# Substitutions in a minibinder against a bacterial class I SAM-dependent methyltransferase

The target is a class I SAM-dependent methyltransferase from bacteria.

Target sequence: MVVQTIPARIRWAVDFMDIQPSDHVLEIGCGPGAGAELICSRLVTGKLFAIDRSESGVDRTKRRCQKYLDAGRLTVRQIDLATLRVPVKRLHKVFAFNVNLFWVRDASAEIALLHERILPGGSVFIFYEASHREQVPEMIERTSKALAAAGFRVSIVDSKQPAAVGIIGKR

Starting binder sequence: MEDPNTFVYELDSKNLALIKAYAEAYRILTNPDLSIEELKEKLRPYFESDDEDIKKMANAAFRAFIKQR

The two are predicted to dock like this:
Amino acid sequence: MVVQTIPARIRWAVDFMDIQPSDHVLEIGCGPGAGAELICSRLVTGKLFAIDRSESGVDRTKRRCQKYLDAGRLTVRQIDLATLRVPVKRLHKVFAFNVNLFWVRDASAEIALLHERILPGGSVFIFYEASHREQVPEMIERTSKALAAAGFRVSIVDSKQPAAVGIIGKR
Amino acid sequence: MEDPNTFVYELDSKNLALIKAYAEAYRILTNPDLSIEELKEKLRPYFESDDEDIKKMANAAFRAFIKQR
Repeated sequence: MVVQTIPARIRWAVDFMDIQPSDHVLEIGCGPGAGAELICSRLVTGKLFAIDRSESGVDRTKRRCQKYLDAGRLTVRQIDLATLRVPVKRLHKVFAFNVNLFWVRDASAEIALLHERILPGGSVFIFYEASHREQVPEMIERTSKALAAAGFRVSIVDSKQPAAVGIIGKR
Repeated sequence: MEDPNTFVYELDSKNLALIKAYAEAYRILTNPDLSIEELKEKLRPYFESDDEDIKKMANAAFRAFIKQR
């Protein structure tokens, strides 16, 4: 059986999060499902709740991750985070890759919700790809300030190869 | 031992100037058109900052980023 290719930037990001077998994880903007597939492969008793505001993202993730849906390890829902209707809590980790809402507008309500839903000691990981993008410094500054304002302890991680940056908020 | 492709920096989230300085240092350090000497020159305000956190950040970031050139 041939495993579908997972982009190097997604693999790096998921590896950095150090997913534990018992983690309860939220993925925001699951897109084609590469992140969901990799996270689910690391889980044993833990669960992944994946959201995307687009029907196509949800459908692609479900198709790619059918075995994890069947096993009850994965739930995929069409939810826009901006509606603040996220039906999970007691999360260990929140993951987002290339989700622009955190830097293009005021996301303070969304981030406050995430802070509430994450357990003490848990973390939100907001990643962006960093190759050939003049906007990356602004992404770093705005995402960092927004997480800090919500009470997170902020770290930045940078990868040269693959070219990616992460802004991490630890509760 | 260390992953030369990965750099981690913990920000003091109460220091907004540090957050802004990191973003600006990132812009400088990732500009492929600048020589190492030009990087040093543009980073001088951060290396010589009165804010000890900014100085520490600039030195750590410079060291990490030039390893990949």

All structures described here, and every gain, loss or lack of change in binding, are computed estimates rather than measurements.

## The binder's strand and first helix

The first design changes binder Phe7 to Met. Phe7 lies in the binder's strand, where its backbone hydrogen-bonds to that of target Asp158. The variant is a poorer predicted binder, and the starting sequence remains the current lead. Met7 keeps the backbone bond, but binder Phe65 loses contact with target Asp158, and binder Ile19 with target Glu141 and Lys145. New packing of binder Thr6 against target Trp12 and binder Ser13 against target Arg153 does not appear to compensate. The aromatic ring may help hold the binder's helices in position against its strand.

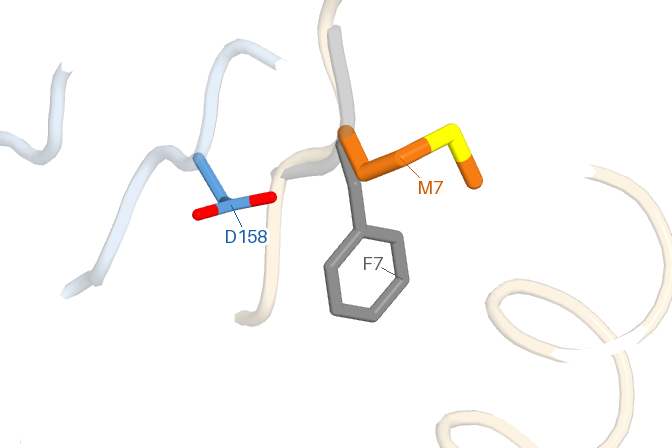
Binder Phe7 to Met beside target Asp158, with the old side chain in gray, the new one in orange and the target in blue. Here and below, any dashes link polar atoms that lie close in one sampled model; the discussion ignores those that don't recur across predictions.

The next design changes Val8 to Ile, at a strand position that rests against target Phe16 and Val157. Predicted binding is essentially unchanged, and Val8 stays. Ile8 meets the same target residues, suggesting that this hydrophobic patch accepts either β-branched side chain and gains little from the extra carbon.

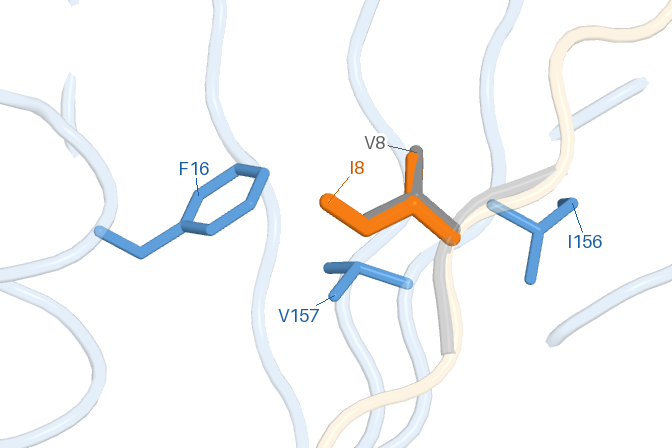
Binder Val8 to Ile, with target Phe16, Ile156 and Val157.

Leu16 to Pro alters a residue near the start of the binder's first helix that only grazes target Lys145. This substitution is expected to enhance affinity, and the design becomes the current lead. Pro16 makes no lasting contact with the target, so the contacts do not explain the gain. Proline often suits the first turn of a helix and may stiffen the backbone here.

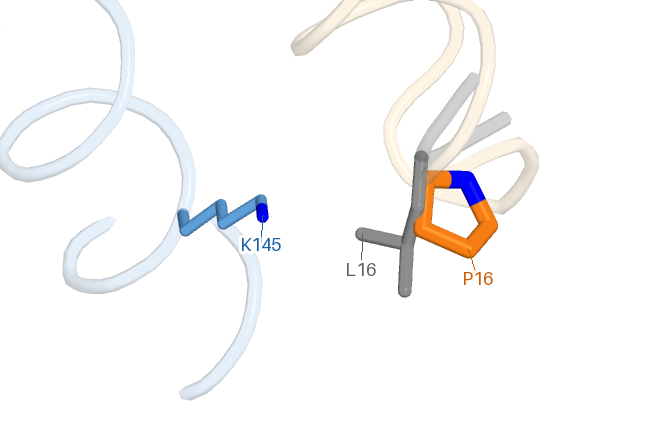
Binder Leu16 to Pro, with target Lys145.

One turn along the helix, Ile19 to Met replaces a side chain that lies against target Glu141, Ser144 and Lys145. The design is predicted to bind about as well as the current lead and is not carried forward. Met19 trades Glu141 for target Ala148, while binder Ser13 loses its own contact with Ala148. The longer side chain seems to redistribute the packing without improving it.

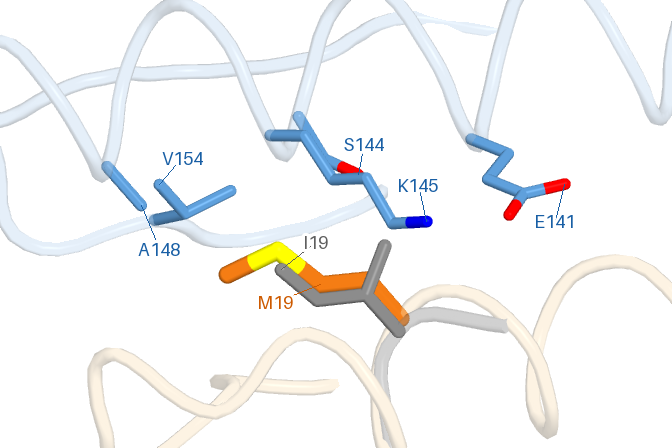
Binder Ile19 to Met, with target Glu141, Ser144, Lys145, Ala148 and Val154.

Val8 to Asp returns to the strand residue that meets target Phe16 and Val157. This design is predicted to bind worse than the current lead and is dropped. Asp8 still touches Phe16 but no longer Val157, and binder Ser13 gains a hydrogen bond to the backbone of target Phe152. A carboxylate probably pays a cost for shedding water beside this nonpolar patch, which valine and isoleucine both avoid.

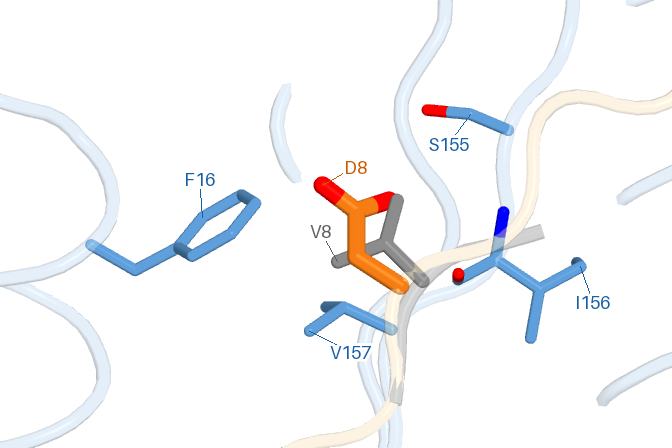
Binder Val8 to Asp, with target Phe16, Ser155, Ile156 and Val157.

The neighboring substitution, Tyr9 to Leu, affects a residue whose backbone pairs with that of target Ile156. The expected effect on affinity is neutral, so the current lead keeps Tyr9. Leu9 preserves the backbone hydrogen bond. Neither the ring nor the hydroxyl appears essential when another sizable hydrophobic side chain takes their place.

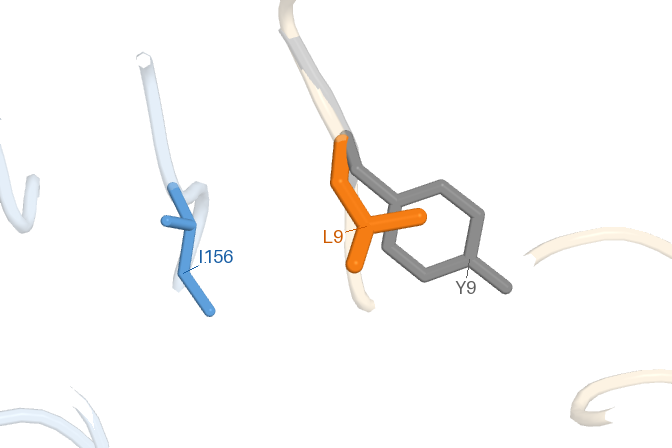
Binder Tyr9 to Leu, with target Ile156.

In the first helix, Ile19 to Leu places an isomer at the position facing target Glu141, Ser144 and Lys145. The result is a poorer predicted binder, and Ile19 is retained. Leu19 reaches the same residues, but binder Leu11 parts from target Ile156 and binder Ala23 from target Glu141. Shape is the likely cause: leucine's branch sits farther out and may shift the surrounding packing, whereas flexible, unbranched methionine can adapt.

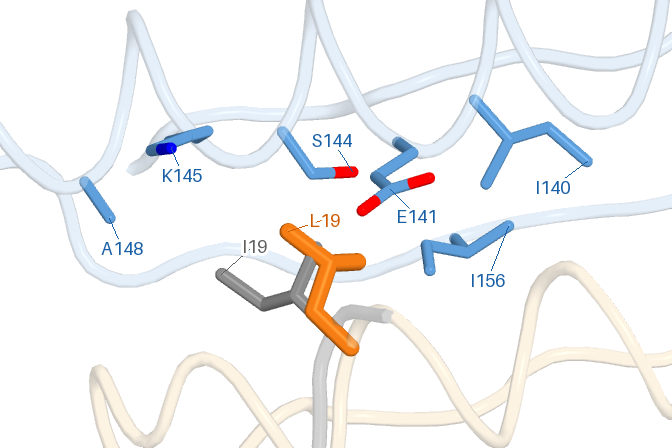
Binder Ile19 to Leu, with target Ile140, Glu141, Ser144, Lys145, Ala148 and Ile156.

Tyr9 to Arg puts a positive charge on the strand residue paired with target Ile156. The design is predicted to bind far worse than the current lead and is set aside. The backbone bond persists and binder Phe7 adds packing against target Asp158, so the contacts leave the drop unexplained. Given that leucine is tolerated, position 9 may need hydrophobic bulk to support the binder's own fold.

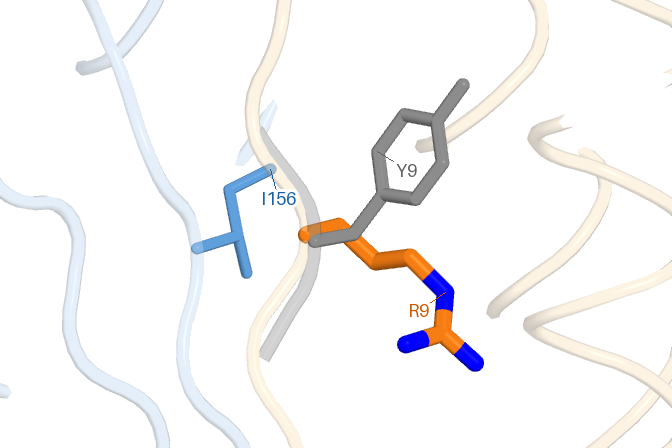
Binder Tyr9 to Arg, with target Ile156.

Phe7 to Met now recurs with Pro16 present, again at the residue whose backbone bonds to target Asp158. It is expected to reduce affinity in this setting too, and Phe7 stays. As before, Met7 holds the backbone bond while binder Phe65 loses contact with Asp158. The repeated pattern suggests that the Phe7 ring helps position the third helix, which carries Phe65.

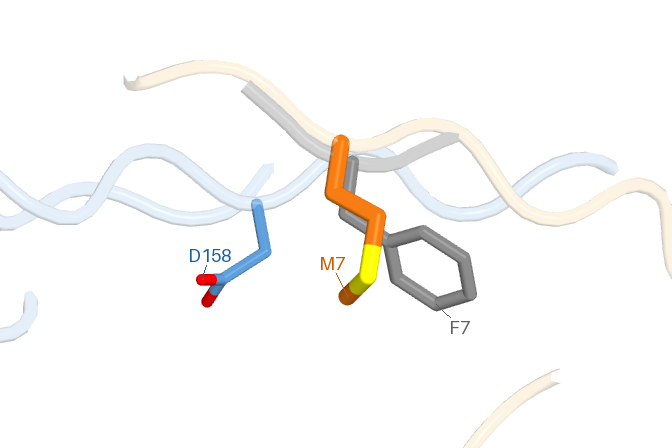
Binder Phe7 to Met, with target Asp158.

## The loop after the strand and the patch around target Asp158

Ser13 to Met changes a small residue in the loop after the binder's strand, where it sits against target Ala148. This design is a much poorer predicted binder than the current lead and is not kept. Met13 retains the Ala148 contact and also reaches target Val154, so added contact alone does not ensure a gain. The loop may depend on a small polar residue to hold its shape.

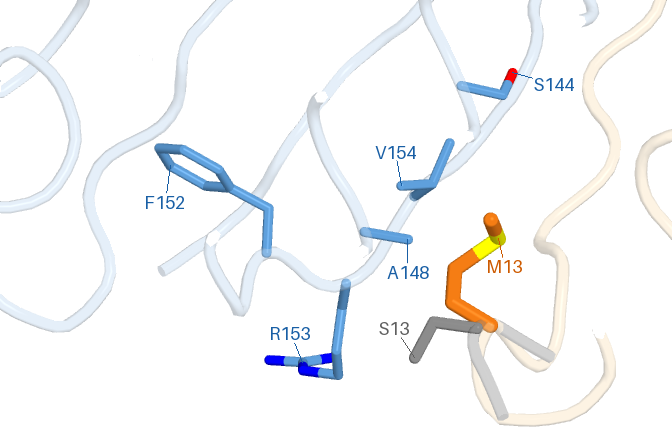
Binder Ser13 to Met, with target Ser144, Ala148, Phe152, Arg153 and Val154.

At the far end of the first helix, Thr30 to Glu replaces a residue that touches target Arg133. The substitution is expected to reduce affinity sharply, and Thr30 is retained. Glu30 forms a salt bridge with target Lys160 but also lies close to the negative charge of target Asp158. Binder Phe65 loses its contact with Asp158, and binder Gln68 its backbone hydrogen bond to Lys160. Charge repulsion and disturbance of the third helix probably outweigh the new salt bridge.

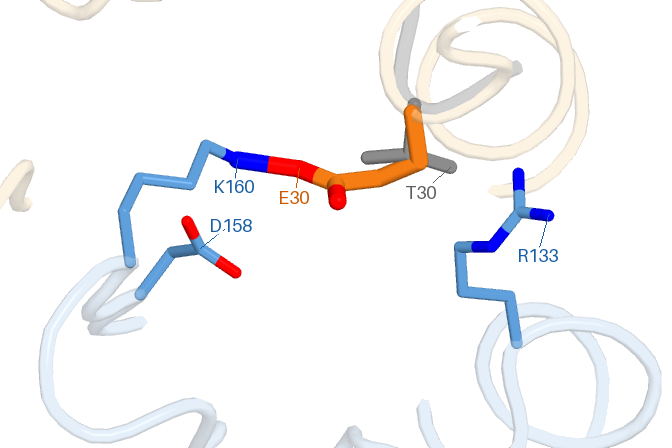
Binder Thr30 to Glu, with target Arg133, Asp158 and Lys160.

Gln68 to Arg falls in the binder's third helix, where the glutamine leans on target Lys160 and makes a backbone hydrogen bond to it. The design is predicted to bind better and becomes the current lead, carrying both Pro16 and Arg68. Arg68 stays against Lys160, forms a salt bridge with target Asp158 and hydrogen-bonds to the Asp158 backbone. Binder Asn5 also gains hydrogen bonds to target Ser159 and to the backbones of target Lys160 and Gln161, while binder Tyr26 gives up a hydrogen bond to Asp158. A long, positive side chain likely complements the same acidic residue that appears to repel Glu30.

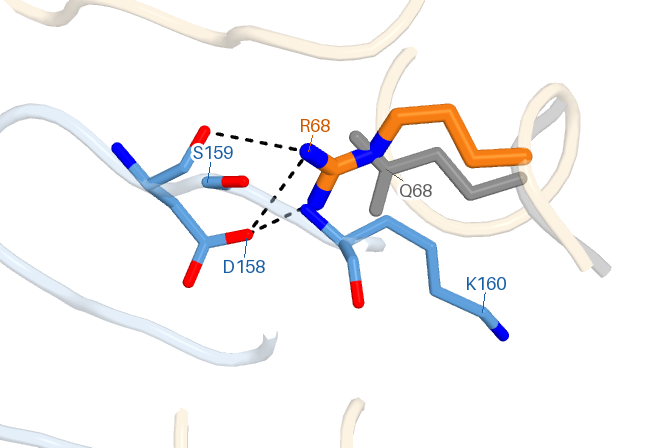
Binder Gln68 to Arg, with target Asp158, Ser159 and Lys160.

## The flanks of the first helix, the loop and the strand

Glu24 to Asp shortens a residue in the first helix that has no persistent contact with the target. Predicted affinity stays about level, and the current lead keeps Glu24. Asp24 is likewise clear of the target, and preserving the charge at such a position plausibly leaves the interface undisturbed.

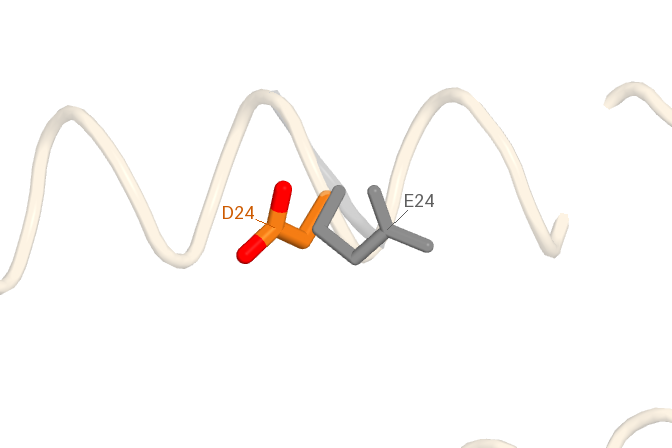
Binder Glu24 to Asp, with no target residue near enough to be drawn.

Ser13 to Tyr brings an aromatic ring to the loop position beside target Ala148. The variant is predicted to bind worse, so Ser13 remains. Tyr13 leaves Ala148 and lies against target Arg153 instead. Both larger replacements thus fall short of serine, consistent with a preference for a compact residue. Size cannot be the whole explanation, since the bulkier tyrosine costs less here than methionine does in an earlier lead.

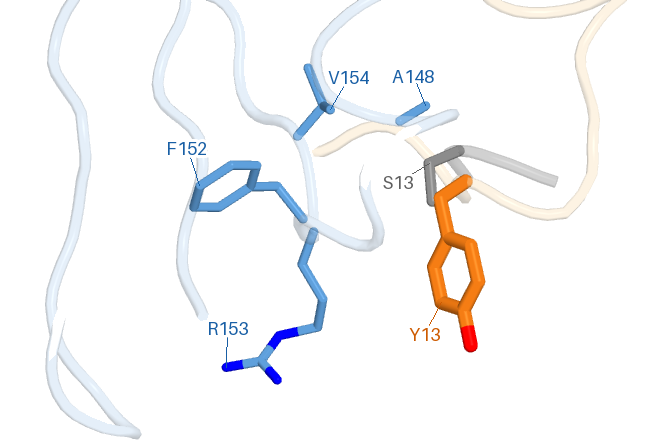
Binder Ser13 to Tyr, with target Ala148, Phe152, Arg153 and Val154.

Leu18 to Glu makes a hydrophobic residue in the first helix acidic, at a position with no sustained target contact. The design is a better predicted binder and takes over as the current lead. Glu18 does not engage the target either, and binder Leu11 loses its packing against target Val154, so the contacts offer no explanation. Glutamate may favor the binder's own structure, as negative charge often stabilizes the amino-terminal end of a helix.

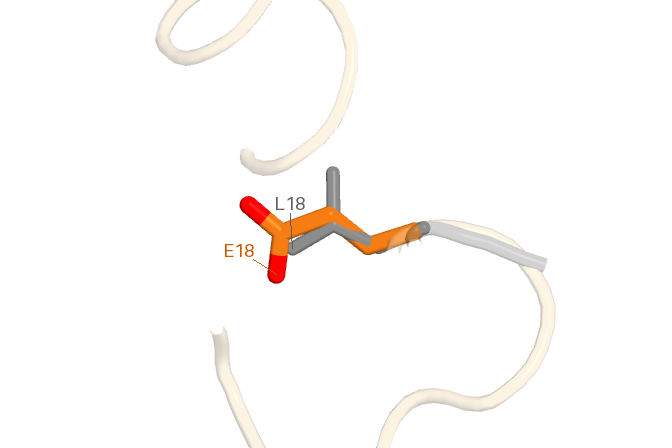
Binder Leu18 to Glu, with no target residue near enough to be drawn.

Phe7 to Gln introduces a polar side chain where the strand pairs with target Asp158. This substitution is expected to reduce affinity greatly and is not adopted. The backbone bond survives and binder Tyr26 gains a hydrogen bond and packing with Asp158, but binder Ser13 separates from target Ala148. Together with the methionine designs, this suggests that position 7 needs a large hydrophobic group to organize the binder, a role methionine fills partly and glutamine poorly.

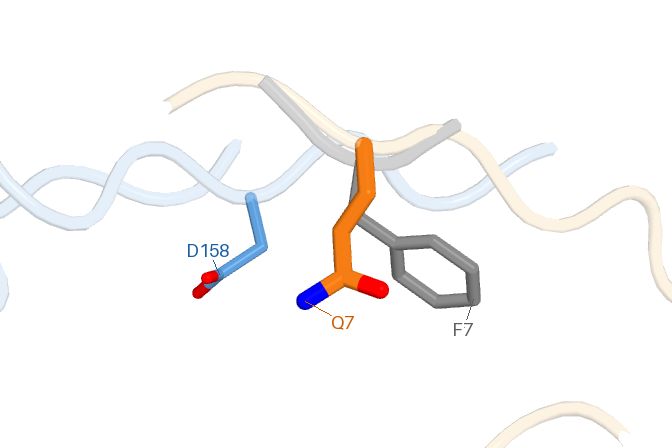
Binder Phe7 to Gln, with target Asp158.

## The interface as a whole

The best design overall combines Leu16 to Pro, Leu18 to Glu and Gln68 to Arg. It is predicted to bind far better than the starting design, and its interface is modelled with confidence.

Final binder sequence: MEDPNTFVYELDSKNPAEIKAYAEAYRILTNPDLSIEELKEKLRPYFESDDEDIKKMANAAFRAFIKRR

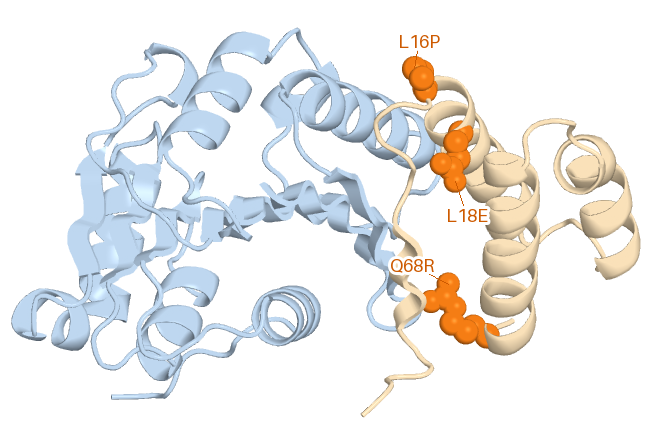
The final complex, with the target in pale blue, the binder in pale orange and the side chains that differ from the start as orange spheres.

The predictions favor a binder that pairs a strand with the target's own, through backbone hydrogen bonds from binder Asn5, Phe7, Tyr9 and Leu11 to target Lys160, Asp158, Ile156 and Val154, respectively. Side chains matter even where those bonds persist. Position 7 does best with phenylalanine, position 8 takes valine or isoleucine against target Phe16 and Val157, and position 9 takes tyrosine or leucine. Binder Thr6 adds a hydrogen bond to target Trp12 and binder Glu10 a salt bridge to target Arg153, although neither is varied here.

Beside the strand, binder Ile19, Tyr22, Ala23 and Tyr26 cover the target helix from Val136 to Lys145, with isoleucine or methionine preferred to leucine at position 19. The predictions also favor a small serine at position 13 next to target Ala148 and a positive arginine at position 68 for target Asp158. Pro16 and Glu18 appear to help indirectly, from the start of the first helix.

The changes to avoid, as predicted, are methionine or glutamine at binder position 7, an acid at position 8, arginine at position 9, large side chains at position 13, and glutamate at position 30, which brings negative charge close to target Asp158.